# Nanobody variants against the SH2 domain of PLC-3

The target was the SH2 domain of 1-phosphatidylinositol 4,5-bisphosphate phosphodiesterase gamma (PLC-3) from *Caenorhabditis elegans*.

Target sequence: WFHGRCERDEAKKRILEHKEKGNGLFMIRDSNLFIGDFSLSILHDGKVHHVRIRSKIIDKEKKYYFMDNKVCDTLYELVSYYTRHYLTTAHFKMVLTIPC

Starting nanobody (VHH), numbered sequentially along the chain: QVQLQESGGGLVQPGSSLRLSCAASGFTFSDYDMHWVRQAPGKGPEWVSPIKYDDGEKNYATSVKGRFSISRDNPSKTLYLQMNSLRPEDSAVYYCAREKQDYPFFDGGDFDIMYRGQGTQVTVSS

Computed backbone of the complex, before any changes:
Amino acid sequence: WFHGRCERDEAKKRILEHKEKGNGLFMIRDSNLFIGDFSLSILHDGKVHHVRIRSKIIDKEKKYYFMDNKVCDTLYELVSYYTRHYLTTAHFKMVLTIPC
Amino acid sequence: QVQLQESGGGLVQPGSSLRLSCAASGFTFSDYDMHWVRQAPGKGPEWVSPIKYDDGEKNYATSVKGRFSISRDNPSKTLYLQMNSLRPEDSAVYYCAREKQDYPFFDGGDFDIMYRGQGTQVTVSS
Repeated sequence: WFHGRCERDEAKKRILEHKEKGNGLFMIRDSNLFIGDFSLSILHDGKVHHVRIRSKIIDKEKKYYFMDNKVCDTLYELVSYYTRHYLTTAHFKMVLTIPC
Repeated sequence: QVQLQESGGGLVQPGSSLRLSCAASGFTFSDYDMHWVRQAPGKGPEWVSPIKYDDGEKNYATSVKGRFSISRDNPSKTLYLQMNSLRPEDSAVYYCAREKQDYPFFDGGDFDIMYRGQGTQVTVSS
């Protein structure tokens, strides 16, 4: 599910090529906002949404989260958590279902 | 509770410099990444520059890179944007913005769900 230096438009293209896999098809990629941060690209109802993965330093270690109510030690932990728990945004409520 | 107040805009000639300020209150400023966003009349918002909560990382839109410099002073709860070599296409209302804690922030700008001030007008004209 980690695509690294995949631009937003390329992420959208890769996800839409597999849109038959349904809602929750997703990837993680490098962020366009901050170097060293990440973004989620996810399919919901025919649209690809791009959601910021925030990060902060706690006890000299970088932690990752979408919301400050669930902060994870690694990207793997964050992805694993949201395969089982709804990610609720202003535009959708969805679990991460299928890696792209 | 969250308050952001932009200042420092004005009418200037091309090639001039301006320094924008944003006074923040009602939240722990040093816990949040901050953003400058600008909007010209009849256009959508443009992300100018984000800065990390701890003044560690910064980035810039391609259109302003090399001319603008973002900074913050966490003790005084103030965000800055130094704008050099101003061009007519930089004319816009400039907003200081913070993400809302109630929703994940969309990469590429969901400006309508951010905290922001009323903005400060920058006009660059011959």

All structures and outcomes described here were computed, so each verdict reflects a prediction and not a measured affinity.

(1) Glu57Asp, in CDR2, left predicted binding essentially unchanged. The binder's Glu57 lay near the like charge of target Asp37, whereas the shorter aspartate only grazed target Phe34 and Ile35. Any relief of repulsion was apparently too small to matter, and the starting nanobody remained the working design.

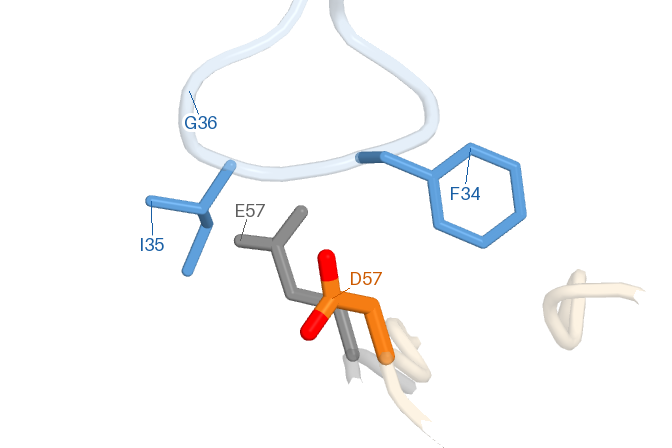
Glu57Asp beside target Phe34, Ile35 and Gly36, with the old side chain in gray, the new one in orange and target residues in blue. These views use one predicted model apiece and draw its polar contacts as dashes; the text follows the consensus of the predictions, so the two can differ.

(2) Phe106Ile, in CDR3, improved predicted binding. Phenylalanine had rested against target His49, Val51, Thr89, His91 and Phe92, and of these isoleucine kept Thr89 and His91. Elsewhere in the loop, binder Gln101 gained a hydrogen bond to target Arg54 and binder Pro104 met target Thr88, while binder Tyr103 left target Thr89. The smaller hydrophobic side chain may have let CDR3 settle more favorably as a whole. This variant became the working design.

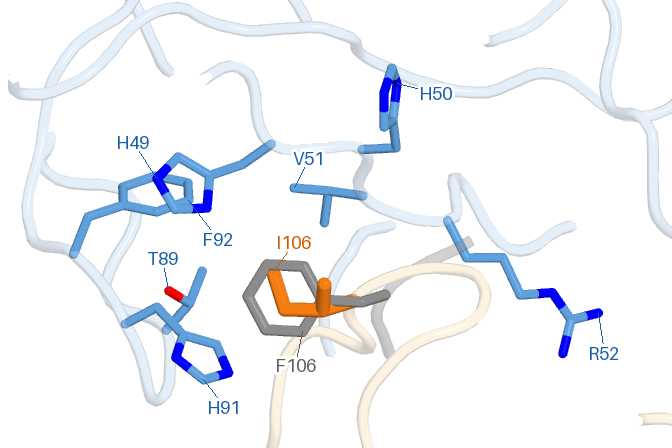
Phe106Ile among target residues including His49, Val51, Thr89, His91 and Phe92.

(3) With Lys52Tyr, in CDR2, the modelled interaction became much weaker. The binder's lysine had lain against target Phe34, formed a salt bridge with Asp37 and hydrogen-bonded to the side chain and backbone of Ser55. These interactions probably outweighed its closeness to the positive charge of target Arg52, and a bulky, neutral ring could not supply the salt bridge. The variant had no reliable binding pose and was not kept.

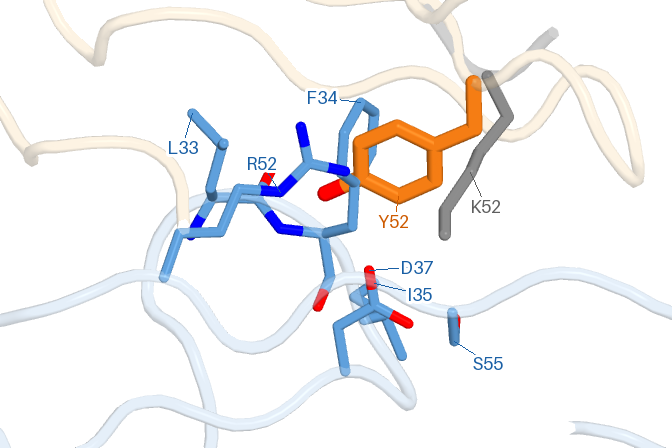
Lys52Tyr, with the variant laid onto the earlier design's pose, near target Phe34, Asp37, Arg52 and Ser55.

(4) Lys52Asn sharply lowered predicted affinity, and the nanobody could not be placed on the target with confidence. Asparagine can form hydrogen bonds, but it lacks the charge and reach with which lysine engaged target Asp37 and Ser55. Since a small amide also fared badly, bulk alone was unlikely to explain the tyrosine result. Lys52 stayed in the binder.

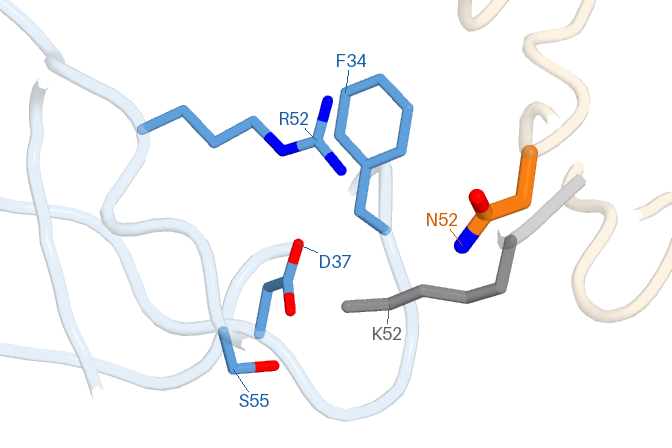
Lys52Asn with target Phe34, Asp37, Arg52 and Ser55.

(5) Tyr53Gln, at the next CDR2 position, greatly reduced predicted binding. The tyrosine had leaned on target Lys56 and hydrogen-bonded to the backbone of target Ile57. Glutamine offers a polar tip but no rigid ring, so the aromatic surface may have been important, although the variant's pose was too uncertain to confirm this. The change was discarded.

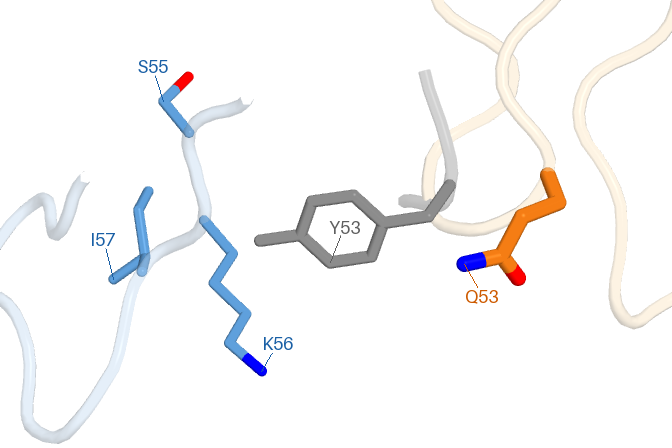
Tyr53Gln alongside target Ser55, Lys56 and Ile57.

(6) Pro104Asn, in CDR3, weakened the modelled interaction. Proline had nestled among target Met67, Leu87, Thr88 and Thr89. Asparagine instead touched target Val51 and Phe66 and hydrogen-bonded to the Phe66 backbone. Binder Asp33 and Asp107 gained some packing, but binder Ile106 lost its hold on target Thr89 and His91. A compact, nonpolar ring probably suited this patch better and helped to shape the loop, and the proline was retained.

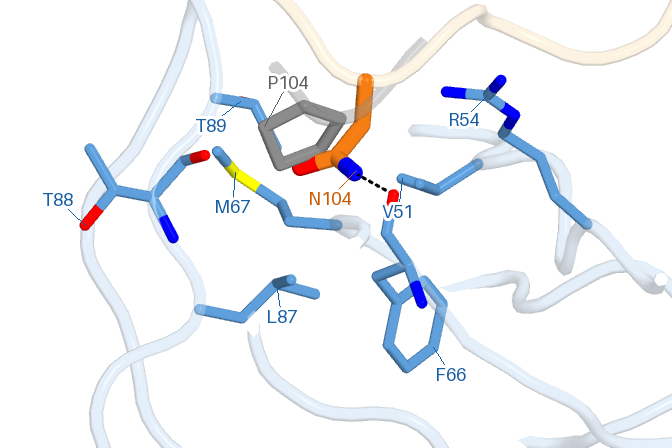
Pro104Asn amid target residues including Val51, Phe66, Met67, Leu87, Thr88 and Thr89.

(7) After Asp33Glu, in CDR1, predicted affinity was far lower. The binder's aspartate had formed a salt bridge with target Arg52, and no dependable pose emerged with glutamate. The change preserved the charge and added only a methylene group, which suggested that the site was sensitive to side-chain length. The working design kept Asp33.

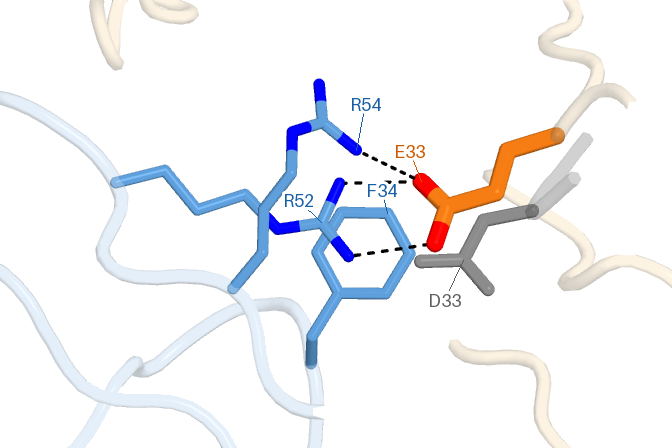
Asp33Glu near target Phe34, Arg52 and Arg54.

(8) Ile51Leu, in CDR2, reduced predicted binding. Isoleucine had only brushed target Phe34, and leucine made no consistent contact. Binder His35, Trp47 and Glu57 gained packing along the target loop from Leu33 to Ile35. However, binder Lys52 and Glu99 lost packing against target Phe34 and Arg52, respectively, and binder Gln101 lost its hydrogen bond to target Arg54. The effect was presumably indirect, with the altered branching shifting neighboring residues. The change was not adopted.

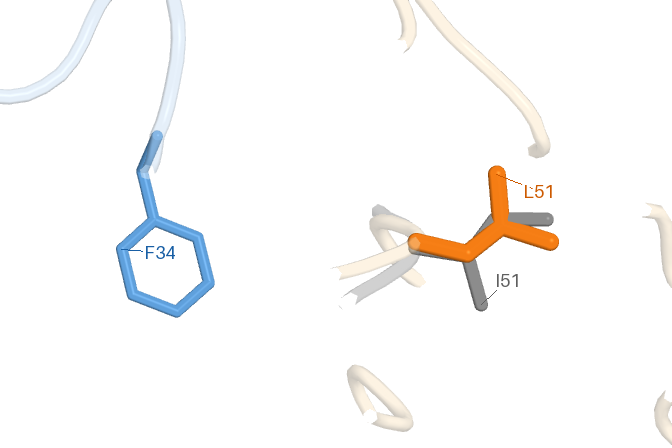
Ile51Leu and target Phe34.

(9) Lys52Thr caused a large drop in predicted binding and left the pose unresolved. Like tyrosine and asparagine, threonine had no charge with which to pair with target Asp37, and it was probably too short to reach target Ser55. Together these variants pointed to a need for a long, positively charged side chain, and the lysine was kept.

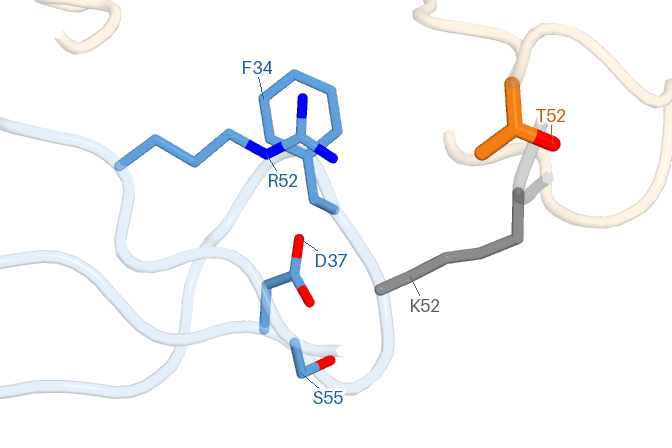
Lys52Thr shown with target Phe34, Asp37, Arg52 and Ser55.

(10) Asp33Val made the modelled interaction far weaker, with no trustworthy placement of the binder. Valine removed the carboxylate that had paired with target Arg52. Taken with the glutamate variant, this implied that the position needed both a negative charge and a short side chain. The variant was set aside.

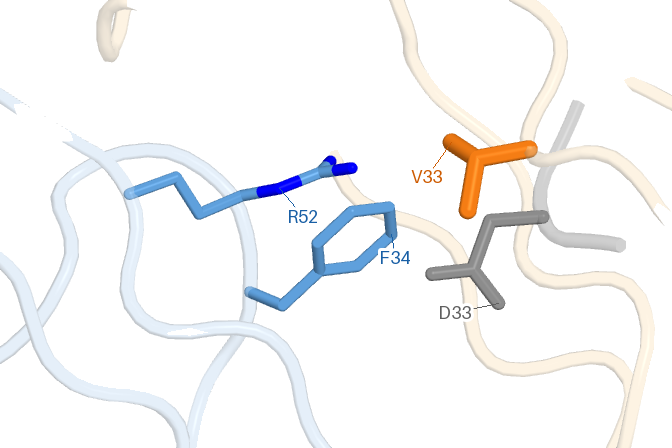
Asp33Val next to target Phe34 and Arg52.

(11) Glu99Val, at the start of CDR3, lowered predicted affinity steeply. The glutamate had lain against target Arg52 and formed salt bridges with both it and Arg54. A short, nonpolar side chain could not complement these arginines, which probably explained why no well-defined complex was obtained. Glu99 remained in the binder.

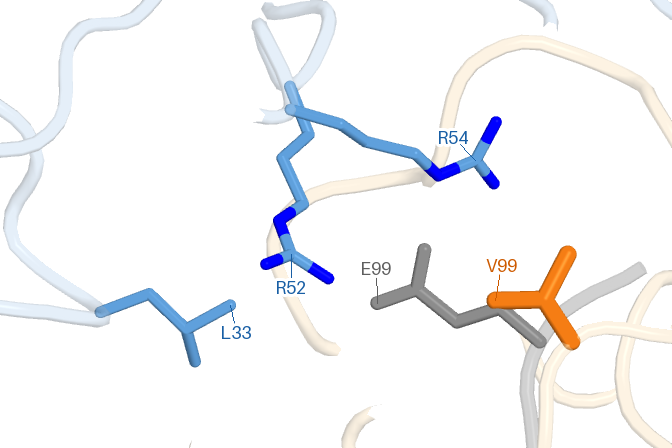
Glu99Val, with the variant laid onto the earlier design's pose, near target Leu33, Arg52 and Arg54.

(12) For Pro50Ile, in CDR2, predicted binding was greatly reduced. Proline had sat against target Leu33 and Phe34, whereas the variant's contacts could not be reliably assigned. Isoleucine is also nonpolar, so the likelier cause was its larger, branched shape or a change in the local backbone. The working design was left as it was.

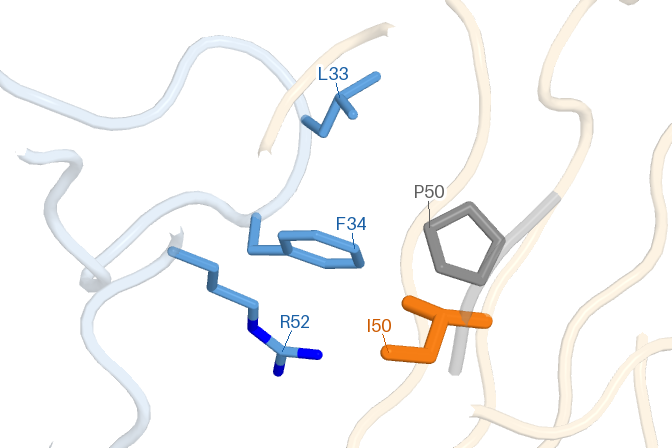
Pro50Ile with target Leu33, Phe34 and Arg52.

(13) Gln101Glu, in CDR3, gave a lower predicted affinity. Glutamine had packed against and hydrogen-bonded to target Arg54, while its backbone bonded to that of target Asp68. Glutamate made only glancing contact with target Met67, although binder Tyr103 regained target Thr89. An acid might have been expected to suit the arginine, but no salt bridge appeared, and the contacts did not reveal why. The glutamine was retained.

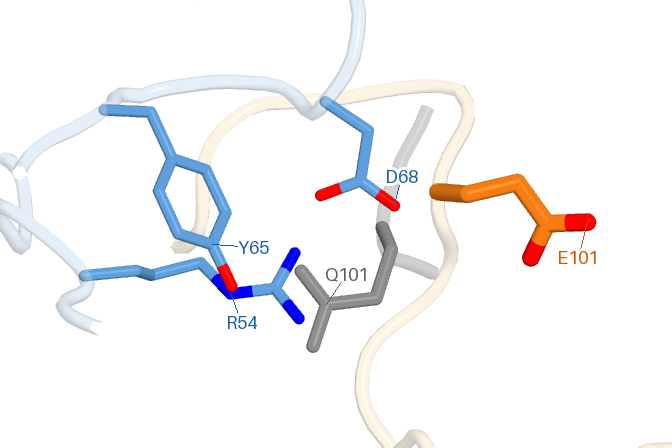
Gln101Glu near target Arg54, Tyr65 and Asp68.

(14) Gly109Glu, further along CDR3, strengthened the modelled interaction. Glycine had made no lasting contact, whereas glutamate formed a salt bridge with target Lys47, hydrogen-bonded to His49 and rested against His91. Binder Asp107 lost its packing against target His50, but placing an acid beside this lysine and these histidines apparently more than compensated. The change joined Phe106Ile in the working design.

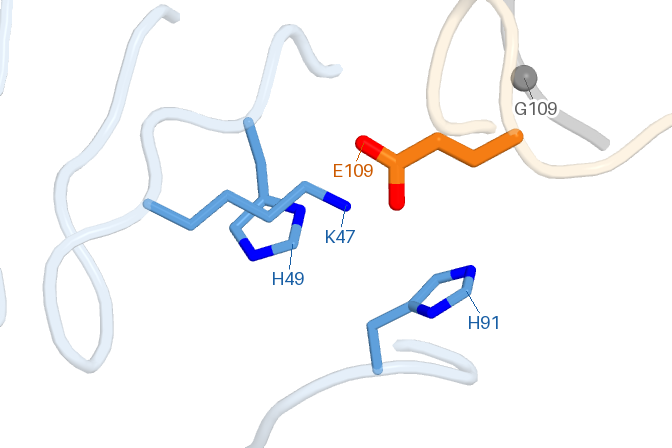
Gly109Glu with target Lys47, His49 and His91.

(15) Phe105Glu, also in CDR3, reduced predicted binding severely. Phenylalanine had lain against target Arg52, with a hydrogen bond linking their backbones. Despite its complementary charge, glutamate scarcely reached target Arg52 or Val51. Hydrogen bonds from binder Asp31, Lys52 and Lys100 to target Lys56, the Ser55 backbone and Arg54, respectively, were also lost. The ring may have held the loop in register with this target strand, and it was kept.

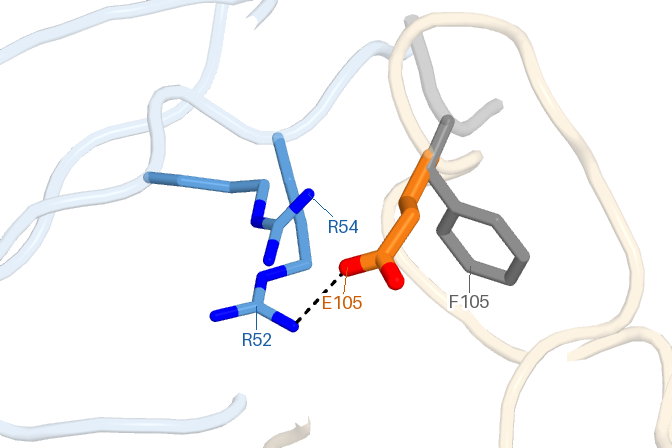
Phe105Glu beside target Arg52 and Arg54.

(16) With Pro104Gln, predicted affinity was much lower. Proline had fitted against target Phe66, Met67, Leu87, Thr88 and Thr89, but glutamine merely skimmed target Arg54, and the nanobody shifted position. Binder Asp31, Lys52 and Asn59 lost hydrogen bonds, and binder Glu57 approached the like charge of target Asp37, although the backbone of binder Asp107 gained a bond to target Arg8. As with asparagine, a flexible polar amide seemed a poor substitute for proline, and the change was dropped.

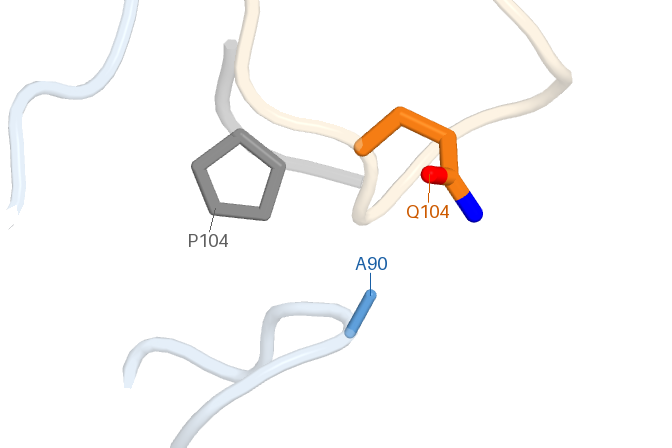
Pro104Gln, with the old binder laid onto the new pose, near target Ala90.

(17) Tyr103Ile, in CDR3, raised predicted affinity. In the working design, tyrosine had contributed only a backbone hydrogen bond to target Arg54. Isoleucine preserved that bond and also packed against target Thr89 and Ala90. Its compact aliphatic side chain probably fitted these small, methyl-bearing residues better than the phenol ring did. The change was carried forward.

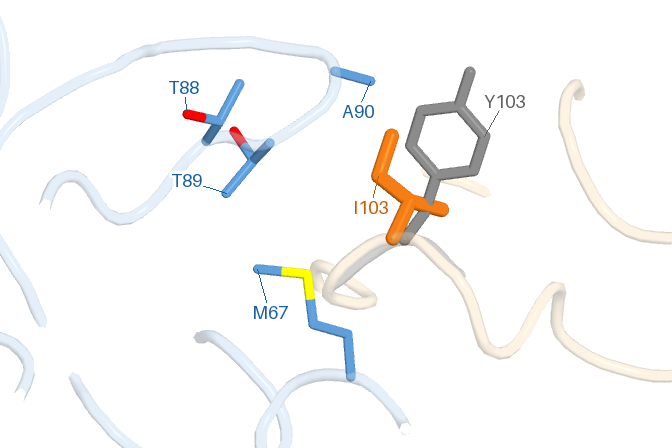
Tyr103Ile with target Met67, Thr88, Thr89 and Ala90.

The best design of the series combined Tyr103Ile, Phe106Ile and Gly109Glu, all in CDR3. Its predicted binding was much stronger than that of the starting nanobody, and its interface was modelled with confidence.

Final sequence: QVQLQESGGGLVQPGSSLRLSCAASGFTFSDYDMHWVRQAPGKGPEWVSPIKYDDGEKNYATSVKGRFSISRDNPSKTLYLQMNSLRPEDSAVYYCAREKQDIPFIDGEDFDIMYRGQGTQVTVSS

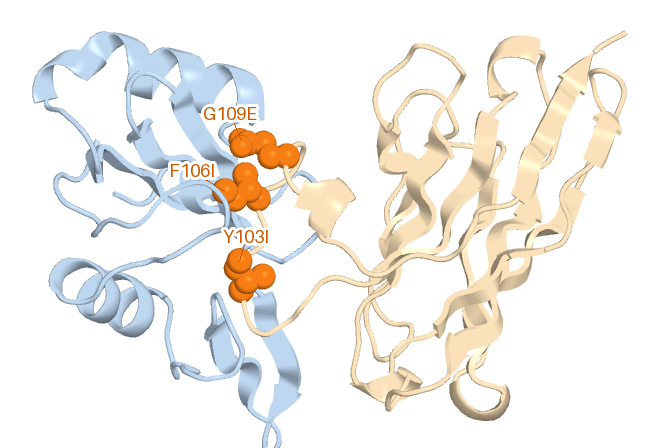
The whole final complex, with the target in pale blue, the binder in pale orange and the side chains that differ from the start as orange spheres.

Overall, the predictions favored precisely placed charges on the binder: a short acid at position 33 for target Arg52, glutamate at 99 for target Arg52 and Arg54, and lysine at 52 for target Asp37 and Ser55. Glutamate at 109 extended this pattern to target Lys47 and His49, whereas neutral glutamine was preferred at 101.

For packing, the models favored aromatic rings at binder positions 53 and 105, against target Lys56 and Arg52. They favored proline at 50, against target Leu33 and Phe34, and at 104, between the target loops bearing Met67 and Leu87. Isoleucine was preferred to the original aromatic residues at 103 and 106, which faced the target loop from Thr89 to Phe92.

The predictions argued against removing the binder's paired charges, lengthening Asp33, putting polar amides at 104, or adding acids at 101 or 105 merely because a target arginine lay nearby. Even nonpolar exchanges at binder positions 50 and 51 lowered predicted affinity, which suggested that shape mattered there as well as hydrophobicity.